User: The target is zinc finger CCCH domain-containing protein 7A-like isoform X1, from Tetrapoda.

Target sequence: MSSVSEERRKRQQSIKEGLQFIQSPLSYPGTQEQYAVYLRALVRNLFNEGNDVYRECDWNSSISQYTEALNIADYAKSEEILIHKEIIEKLLINRIACYSIMVSF

Starting nanobody, numbered sequentially: EVQLVESGGGLVQPGGSLRLSCAASGVTLSDNTVGWFRQAPGKGREFVATHRRVKSSVRTNYADSVKGRFTISRDNAGNSVYLQMNSLRAEDTAVYYCLFLIFDDPDVVPGEYYWGQGTQVTVSS

Backbone model:
């Protein structure tokens, strides 16, 4: 029986909770700067999970993780919160890499 | 200059076993991901198995259709990866390809990747 590392399980749970919150009608209880930290962490967690899934050769799931991170970045922009360009560029590059390896046959 | 050469394919009866090998040259297997995919006639490429070593941990993943019957392994000294296929079925008939993923940066996927040329496995009475 293989197990997922505790750190990865915590990341996966954080992603689940973050996406559920964003989809809910609830207002973030902290300051805008705290919300920016929250959204940036969610994007980073999705990015890291996408990278792990890519390394497991599940490229369809990896595309989903990267796409969700990009959706959160677009949402953050509508809240006047900036996600750093560097991670957005990495998300786009890595998602393209998924498509490229899937058709490299 | 990087080459992956599969071998070990062939004709085998249902219930039989085969061991596929993928020998790498021009690159070191180290902490990279290695894997096997297969393609049956008229079908798309299908994931079979991956093997990834991260520090002291080994992580393997298998397609549900081969779980319990196939085992992926690697021999870093011989720069090779293997697929032990037991209890073979007609549905396992395909060209089997090894895949080698090279990662130098934890934030960037992929660094480089290479496919082998394939080895035919035929399971038939």
């Amino acid at each position: 029986m293989s197990s997922v590392s505790e750190e990865r399980r915590k990341r996966q749970q954080s992603i689940k909770e973050g996406l559920q919150f964003i989809q809910s009608p609830l207002s973030y209880p902290g300051t805008q700067e705290q919300y920016a930290v929250y959204l940036r962490a969610l994007v980073r967690n999705l990015f890291n999970e996408g990278n792990d899934v890519y390394r497991e050769c599940d490229w369809n799931s990896s595309i989903s993780q990267y796409t969700e991170a990009l959706n959160i970045a677009d949402y953050a922009k509508s809240e006047e919160i900036l996600i750093h360009k560097e991670i957005i560029e990495k998300l786009l590059i890595n998602r393209i890499a998924c498509y490229s390896i899937m058709v490299s046959f | 200059e990087v080459q992956l050469v599969e071998s070990g394919g062939g004709l085998v009866q249902p219930g039989g076993s085969l061991r596929l090998s993928c020998a790498a040259s021009g690159v070191t297997l180290s902490d990279n991901t290695v894997g096997w995919f297969r393609q049956a006639p008229g079908k798309g490429r299908e994931f079979v198995a991956t093997h990834r070593r991260v520090k002291s941990s080994v992580r393997t993943n298998y397609a549900d259709s081969v779980k319990g019957r196939f085992t992926i392994s690697r021999d870093n000294a011989g720069n090779s990866v293997y697929l032990q296929m037991n209890s073979l079925r007609a549905e396992d008939t395909a060209v089997y390809y090894c895949l080698f993923l090279i990662f130098d940066d934890p934030d960037v996927v992929p660094g480089e990747y290479y496919w082998g040329q394939g080895t035919q496995v035929t399971v038939s009475s």

Expert: All structures and binding outcomes here are predictions from modeled complexes, not measurements.

User: Rate Leu101Phe with Pro106Ala: helps, hurts, or neutral?

Expert: Hurts, by prediction. In CDR3, Leu101 grazes target Tyr54, Cys57 and Ile101, while Pro106's backbone hydrogen-bonds to target Arg55. The candidate has no reliable pose, and either substitution could be responsible.

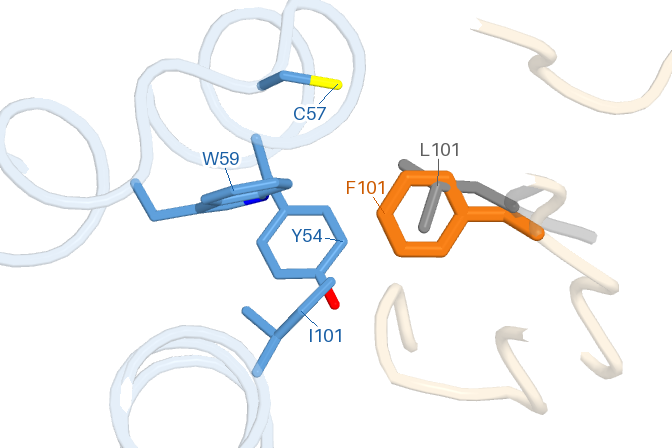
Leu101Phe near target Tyr54, Cys57, Trp59 and Ile101, with the old side chain gray, the new orange and the target blue. Each close-up shows one of several predicted models, with close polar atoms joined by dashes; the description keeps to bonds found in a majority of the models.

User: Assess whether Leu101Val alone damages binding.

Expert: It does; predicted binding suffers, and the pose is again uncertain. Shorter, branched valine may fall short of the surface leucine only just reaches.

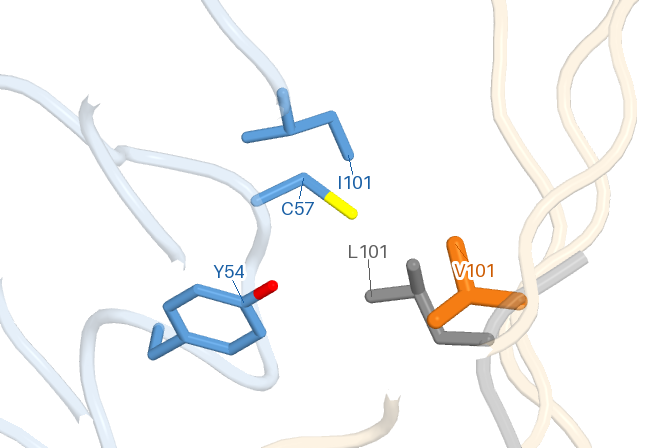
Leu101Val near target Tyr54, Cys57 and Ile101.

User: Is Thr33Gln with Tyr113Thr something I'd regret ordering?

Expert: Probably; modeled binding gets worse. CDR1's Thr33 hydrogen-bonds to the backbone of target Arg55, and CDR3's Tyr113 rests against target Ile101 and Ser104. Changing their reach could disrupt either contact, but no dependable pose emerges to say which.

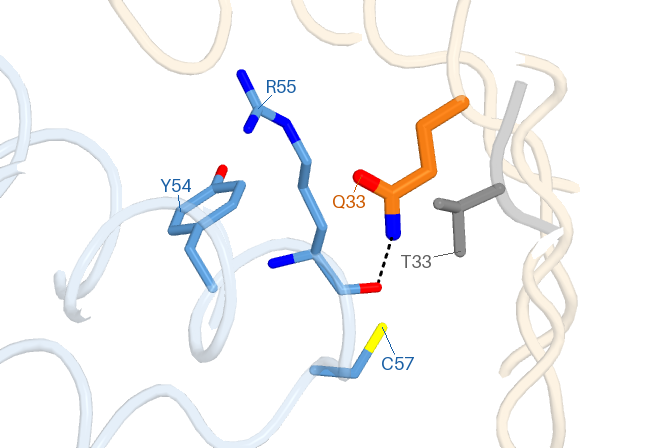
Thr33Gln near target Tyr54, Arg55 and Cys57.

User: Thinking about Thr50Ala with Asp105Phe. Worth it?

Expert: Not for binding; little change is expected. In CDR2, alanine keeps threonine's contact with target Cys57 but drops Glu56. CDR3 position 105 only brushes target Arg55 either way. The starting design remains the template.

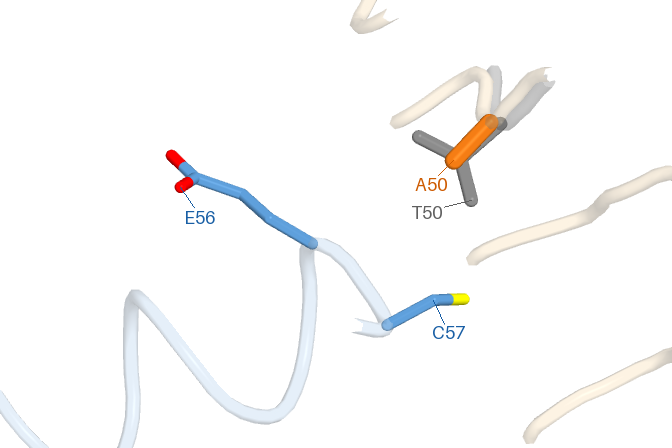
Thr50Ala beside target Glu56 and Cys57.

User: If the binder carried Arg52Gly and Leu99Lys, would binding get stronger?

Expert: No, it is predicted to weaken, with no trustworthy pose. Glycine removes CDR2's salt bridge to target Asp52, while lysine puts a charge where CDR3's leucine lies against target Trp59. Either could be costly.

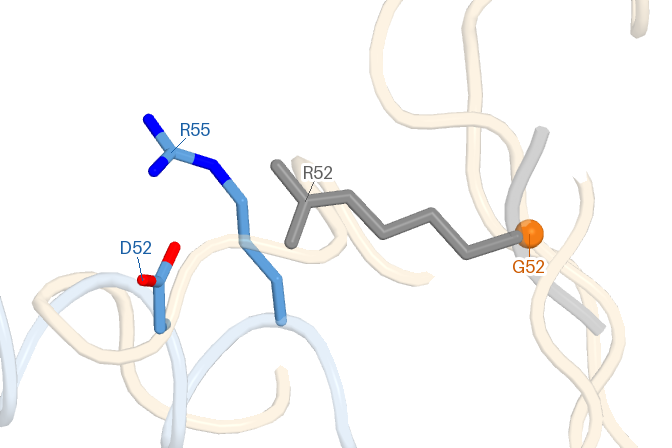
Arg52Gly laid onto the template's pose, near target Asp52 and Arg55.

User: Rate Val108Ile with Pro110Val.

Expert: Helps, in the model, so this becomes the template. Val108 skims target Asn94, whereas the larger isoleucine settles against target Lys90 and Ile93. Val110 keeps proline's contact with target Ala97 but loses Tyr54. Framework Arg45 also gains hydrogen bonds to the backbone of target Ile101 and Met102. The credit can't be divided between these CDR3 substitutions.

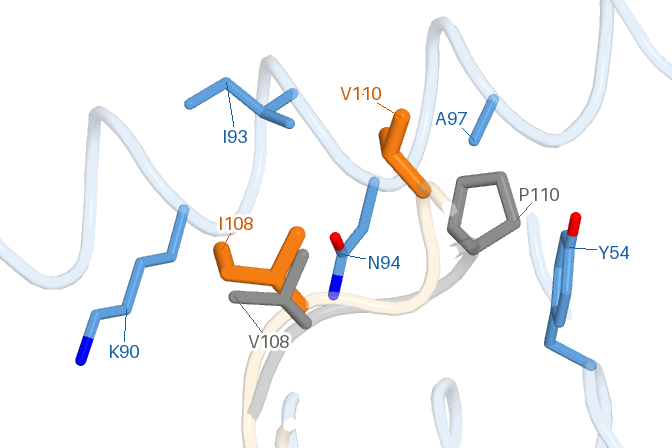
Val108Ile and Pro110Val near target Tyr54, Lys90, Ile93, Asn94 and Ala97.

User: Assess whether Val109Ile damages binding.

Expert: It does; computed binding falls. Both side chains sit against target Asn51, Tyr54 and Asn94, but binder Arg45 loses its new hydrogen bonds and Arg52 its salt bridge. The extra bulk may shift the binder.

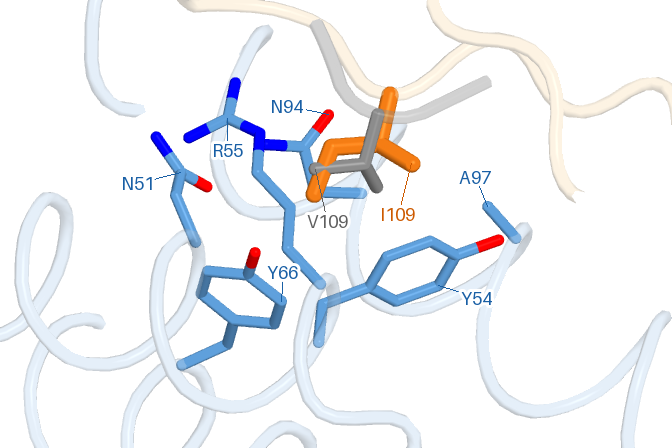
Val109Ile among target Asn51, Tyr54, Arg55, Tyr66, Asn94 and Ala97.

User: Would I regret ordering Asp107Ser?

Expert: Probably; predicted binding worsens and the pose becomes unreliable. CDR3's Asp107 forms salt bridges with target Arg44 and Lys90 and lies against target Phe47. Neutral serine cannot pair with those charges, which likely explains the loss.

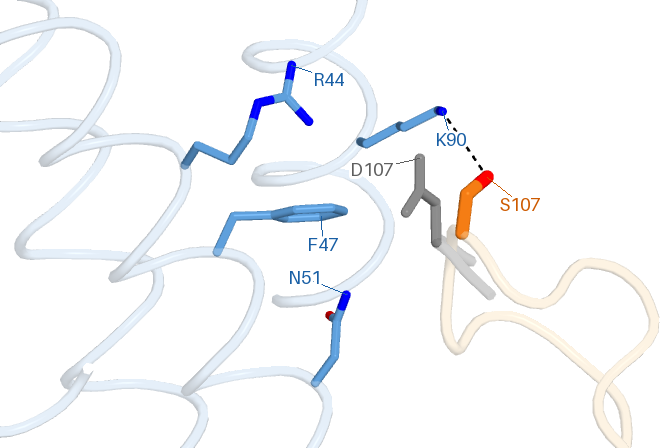
Asp107Ser near target Arg44, Phe47, Asn51 and Lys90.

User: Thinking about Leu101Met. Worth it?

Expert: Probably, yes; a gain is predicted, making this the template. Leucine here contacts target Cys57, while methionine reaches target Tyr54 and Ile101. Binder Asp107 gains a backbone hydrogen bond to target Asn51, though binder Arg45's bonds disappear. A flexible, unbranched chain may fit better than leucine, valine or phenylalanine.

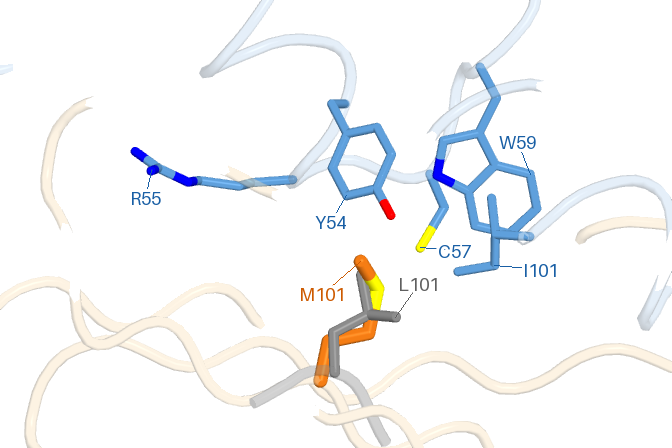
Leu101Met among target Tyr54, Arg55, Cys57, Trp59 and Ile101.

User: Would Leu29Phe with Lys55Gly strengthen binding?

Expert: Yes, the model expects it to, and both carry forward. Neither CDR1 position 29 nor CDR2 position 55 steadily touches the target, before or after, so contacts don't explain the gain.

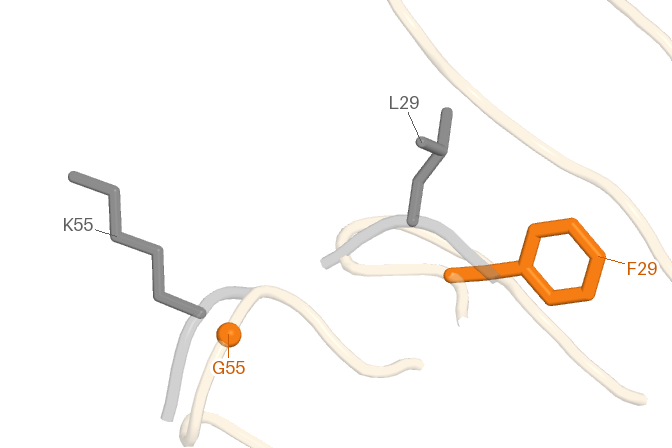
Leu29Phe and Lys55Gly, with no target residue close enough to draw.

User: Rate Asp105Ser, Asp107Ala and Tyr113Met together.

Expert: Hurts badly, by prediction. Ser105 loses the backbone hydrogen bond Asp105 now makes to target Arg55. Ala107 gives up the salt bridges to target Arg44 and Lys90, and Met113 keeps target Ile101 but not Ser104. Given Asp107Ser, the missing charge is the leading suspect.

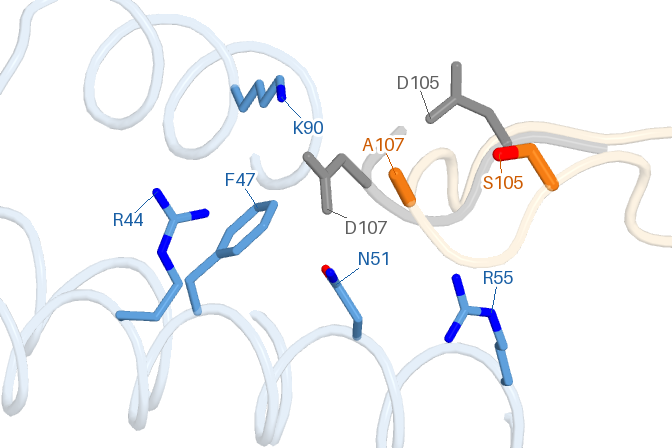
Asp107Ala and Asp105Ser near target Arg44, Phe47, Asn51, Arg55 and Lys90.

User: Assess whether Ile108Val, Val110Gly and Tyr113His damage binding.

Expert: They don't; predicted binding improves, and this becomes the template. Restored Val108 trades packing against target Lys90 and Ile93 for a backbone hydrogen bond to target Arg55. Position 110 stays in faint contact, and His113 keeps target Ile101 but not Ser104. Binder Pro106 gains a backbone bond to target Asn51, while Val109 loses its own to target Asn94. Glycine may let CDR3 resettle, though no substitution is isolated.

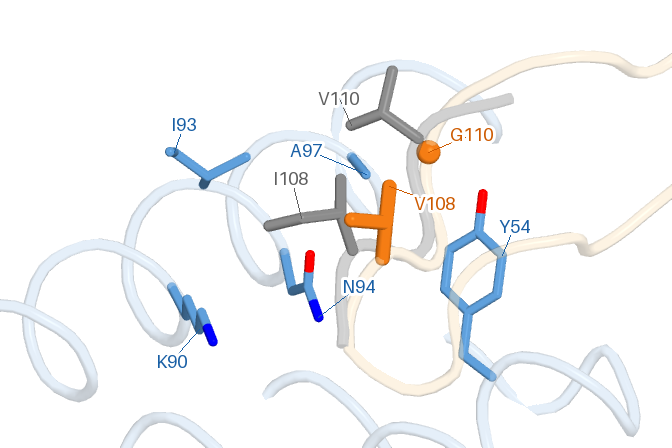
Ile108Val and Val110Gly near target Tyr54, Lys90, Ile93, Asn94 and Ala97.

User: Would I regret ordering Ser56Asp, Phe103Leu and Asp105Ser?

Expert: Probably; modeled binding gets far worse. CDR2 position 56 has no lasting contact either way, and Ser105 retains the backbone bond to target Arg55. CDR3's Phe103 covers target Tyr54 and Arg55, but leucine reaches only Arg55, and binder Val108 loses its backbone bond. Losing the ring may matter, although Asp105Ser also appeared in the earlier steep drop.

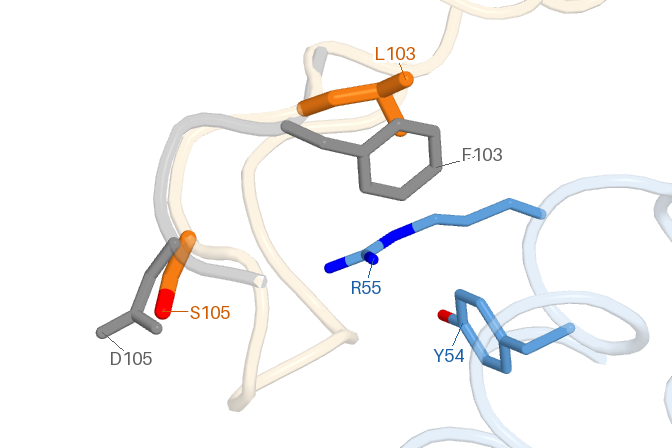
Phe103Leu and Asp105Ser beside target Tyr54 and Arg55.

User: Thinking about Pro106Gly, Asp107Phe and Val109Glu. Worth it?

Expert: Probably not; binding is predicted to fall sharply. Gly106 loses the backbone bonds to target Asn51 and Arg55. Phe107 touches target Lys90 but forms no salt bridges, and Glu109 leaves valine's niche by target Asn51, Tyr54 and Asn94. Any of these could contribute.

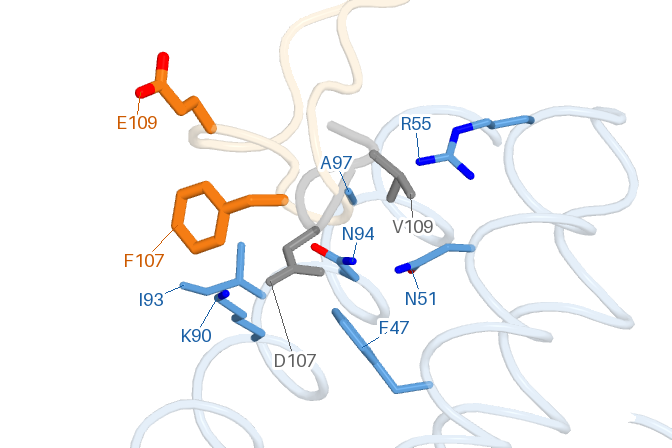
Asp107Phe and Val109Glu near target Phe47, Asn51, Arg55, Lys90 and Asn94.

User: If the binder carried Val109Met, would binding get stronger?

Expert: No, it is expected to weaken. Methionine keeps valine's contacts, adds target Arg55 and makes backbone bonds to target Tyr54 and Asn94. However, binder Asp107 loses its bridge to target Arg44, and binder Asp105 and Pro106 lose backbone bonds. As with isoleucine, a larger residue seems to unsettle contacts elsewhere.

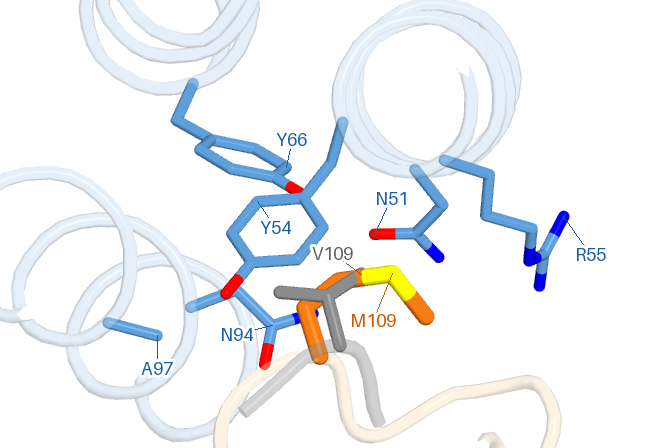
Val109Met among target Asn51, Tyr54, Arg55, Tyr66, Asn94 and Ala97.

User: Rate Thr50Asn, Val109Ile and Gly110Tyr together.

Expert: Hurts greatly, in the model. Asn50 swaps packing against target Cys57 for a hydrogen bond to target Glu56's backbone. Ile109 keeps valine's contacts and adds a backbone bond to target Asn94, while Tyr110 presses on target Ala97. Binder Asp105 and Val108 lose their backbone bonds to target Arg55, suggesting a crowded loop.

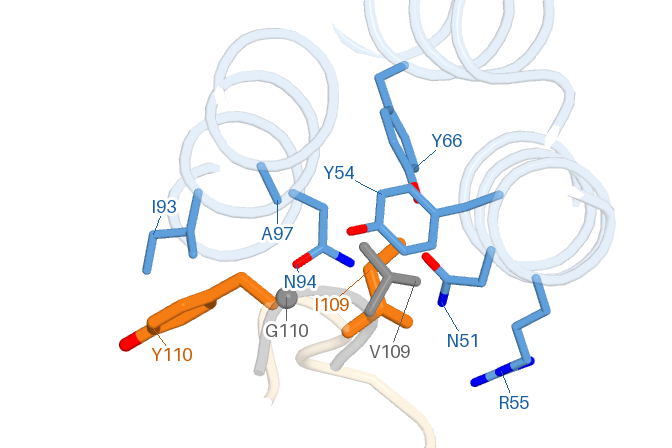
Val109Ile and Gly110Tyr near target Asn51, Tyr54, Arg55, Asn94 and Ala97.

User: Which design is best overall?

Expert: The current template, carrying Leu29Phe, Lys55Gly, Leu101Met, Pro110Gly and Tyr113His. It is predicted to bind far better than the start, with a confidently modeled interface.

Final sequence: EVQLVESGGGLVQPGGSLRLSCAASGVTFSDNTVGWFRQAPGKGREFVATHRRVGSSVRTNYADSVKGRFTISRDNAGNSVYLQMNSLRAEDTAVYYCLFMIFDDPDVVGGEHYWGQGTQVTVSS

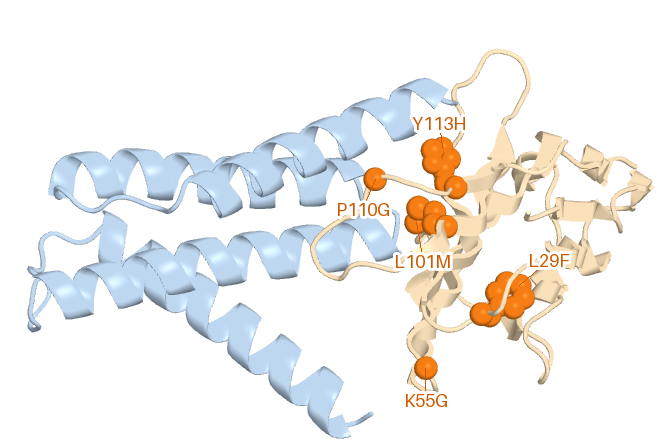
The final complex, target pale blue and binder pale orange, with side chains that differ from the start as orange spheres.

User: What does this target want from a binder?

Expert: The predictions favor a CDR3 fitted closely to the target's helices. It needs a negative charge at binder 107 for target Arg44 and Lys90, compact valine at 109 against target Asn51, Tyr54 and Asn94, and flexible methionine at 101. Less certainly, they favor an aromatic ring at 103 over target Tyr54 and Arg55, and glycine at 110.

Target Arg55 anchors hydrogen bonds from binder Thr33 and the backbone of 105, 106 and 108. Binder Phe37, Phe47 and Leu99 provide hydrophobic cover for target Cys57 and Trp59. Avoid neutralizing 107, enlarging 109 or shortening 101, and be wary of new contacts that cost the loop its existing bonds.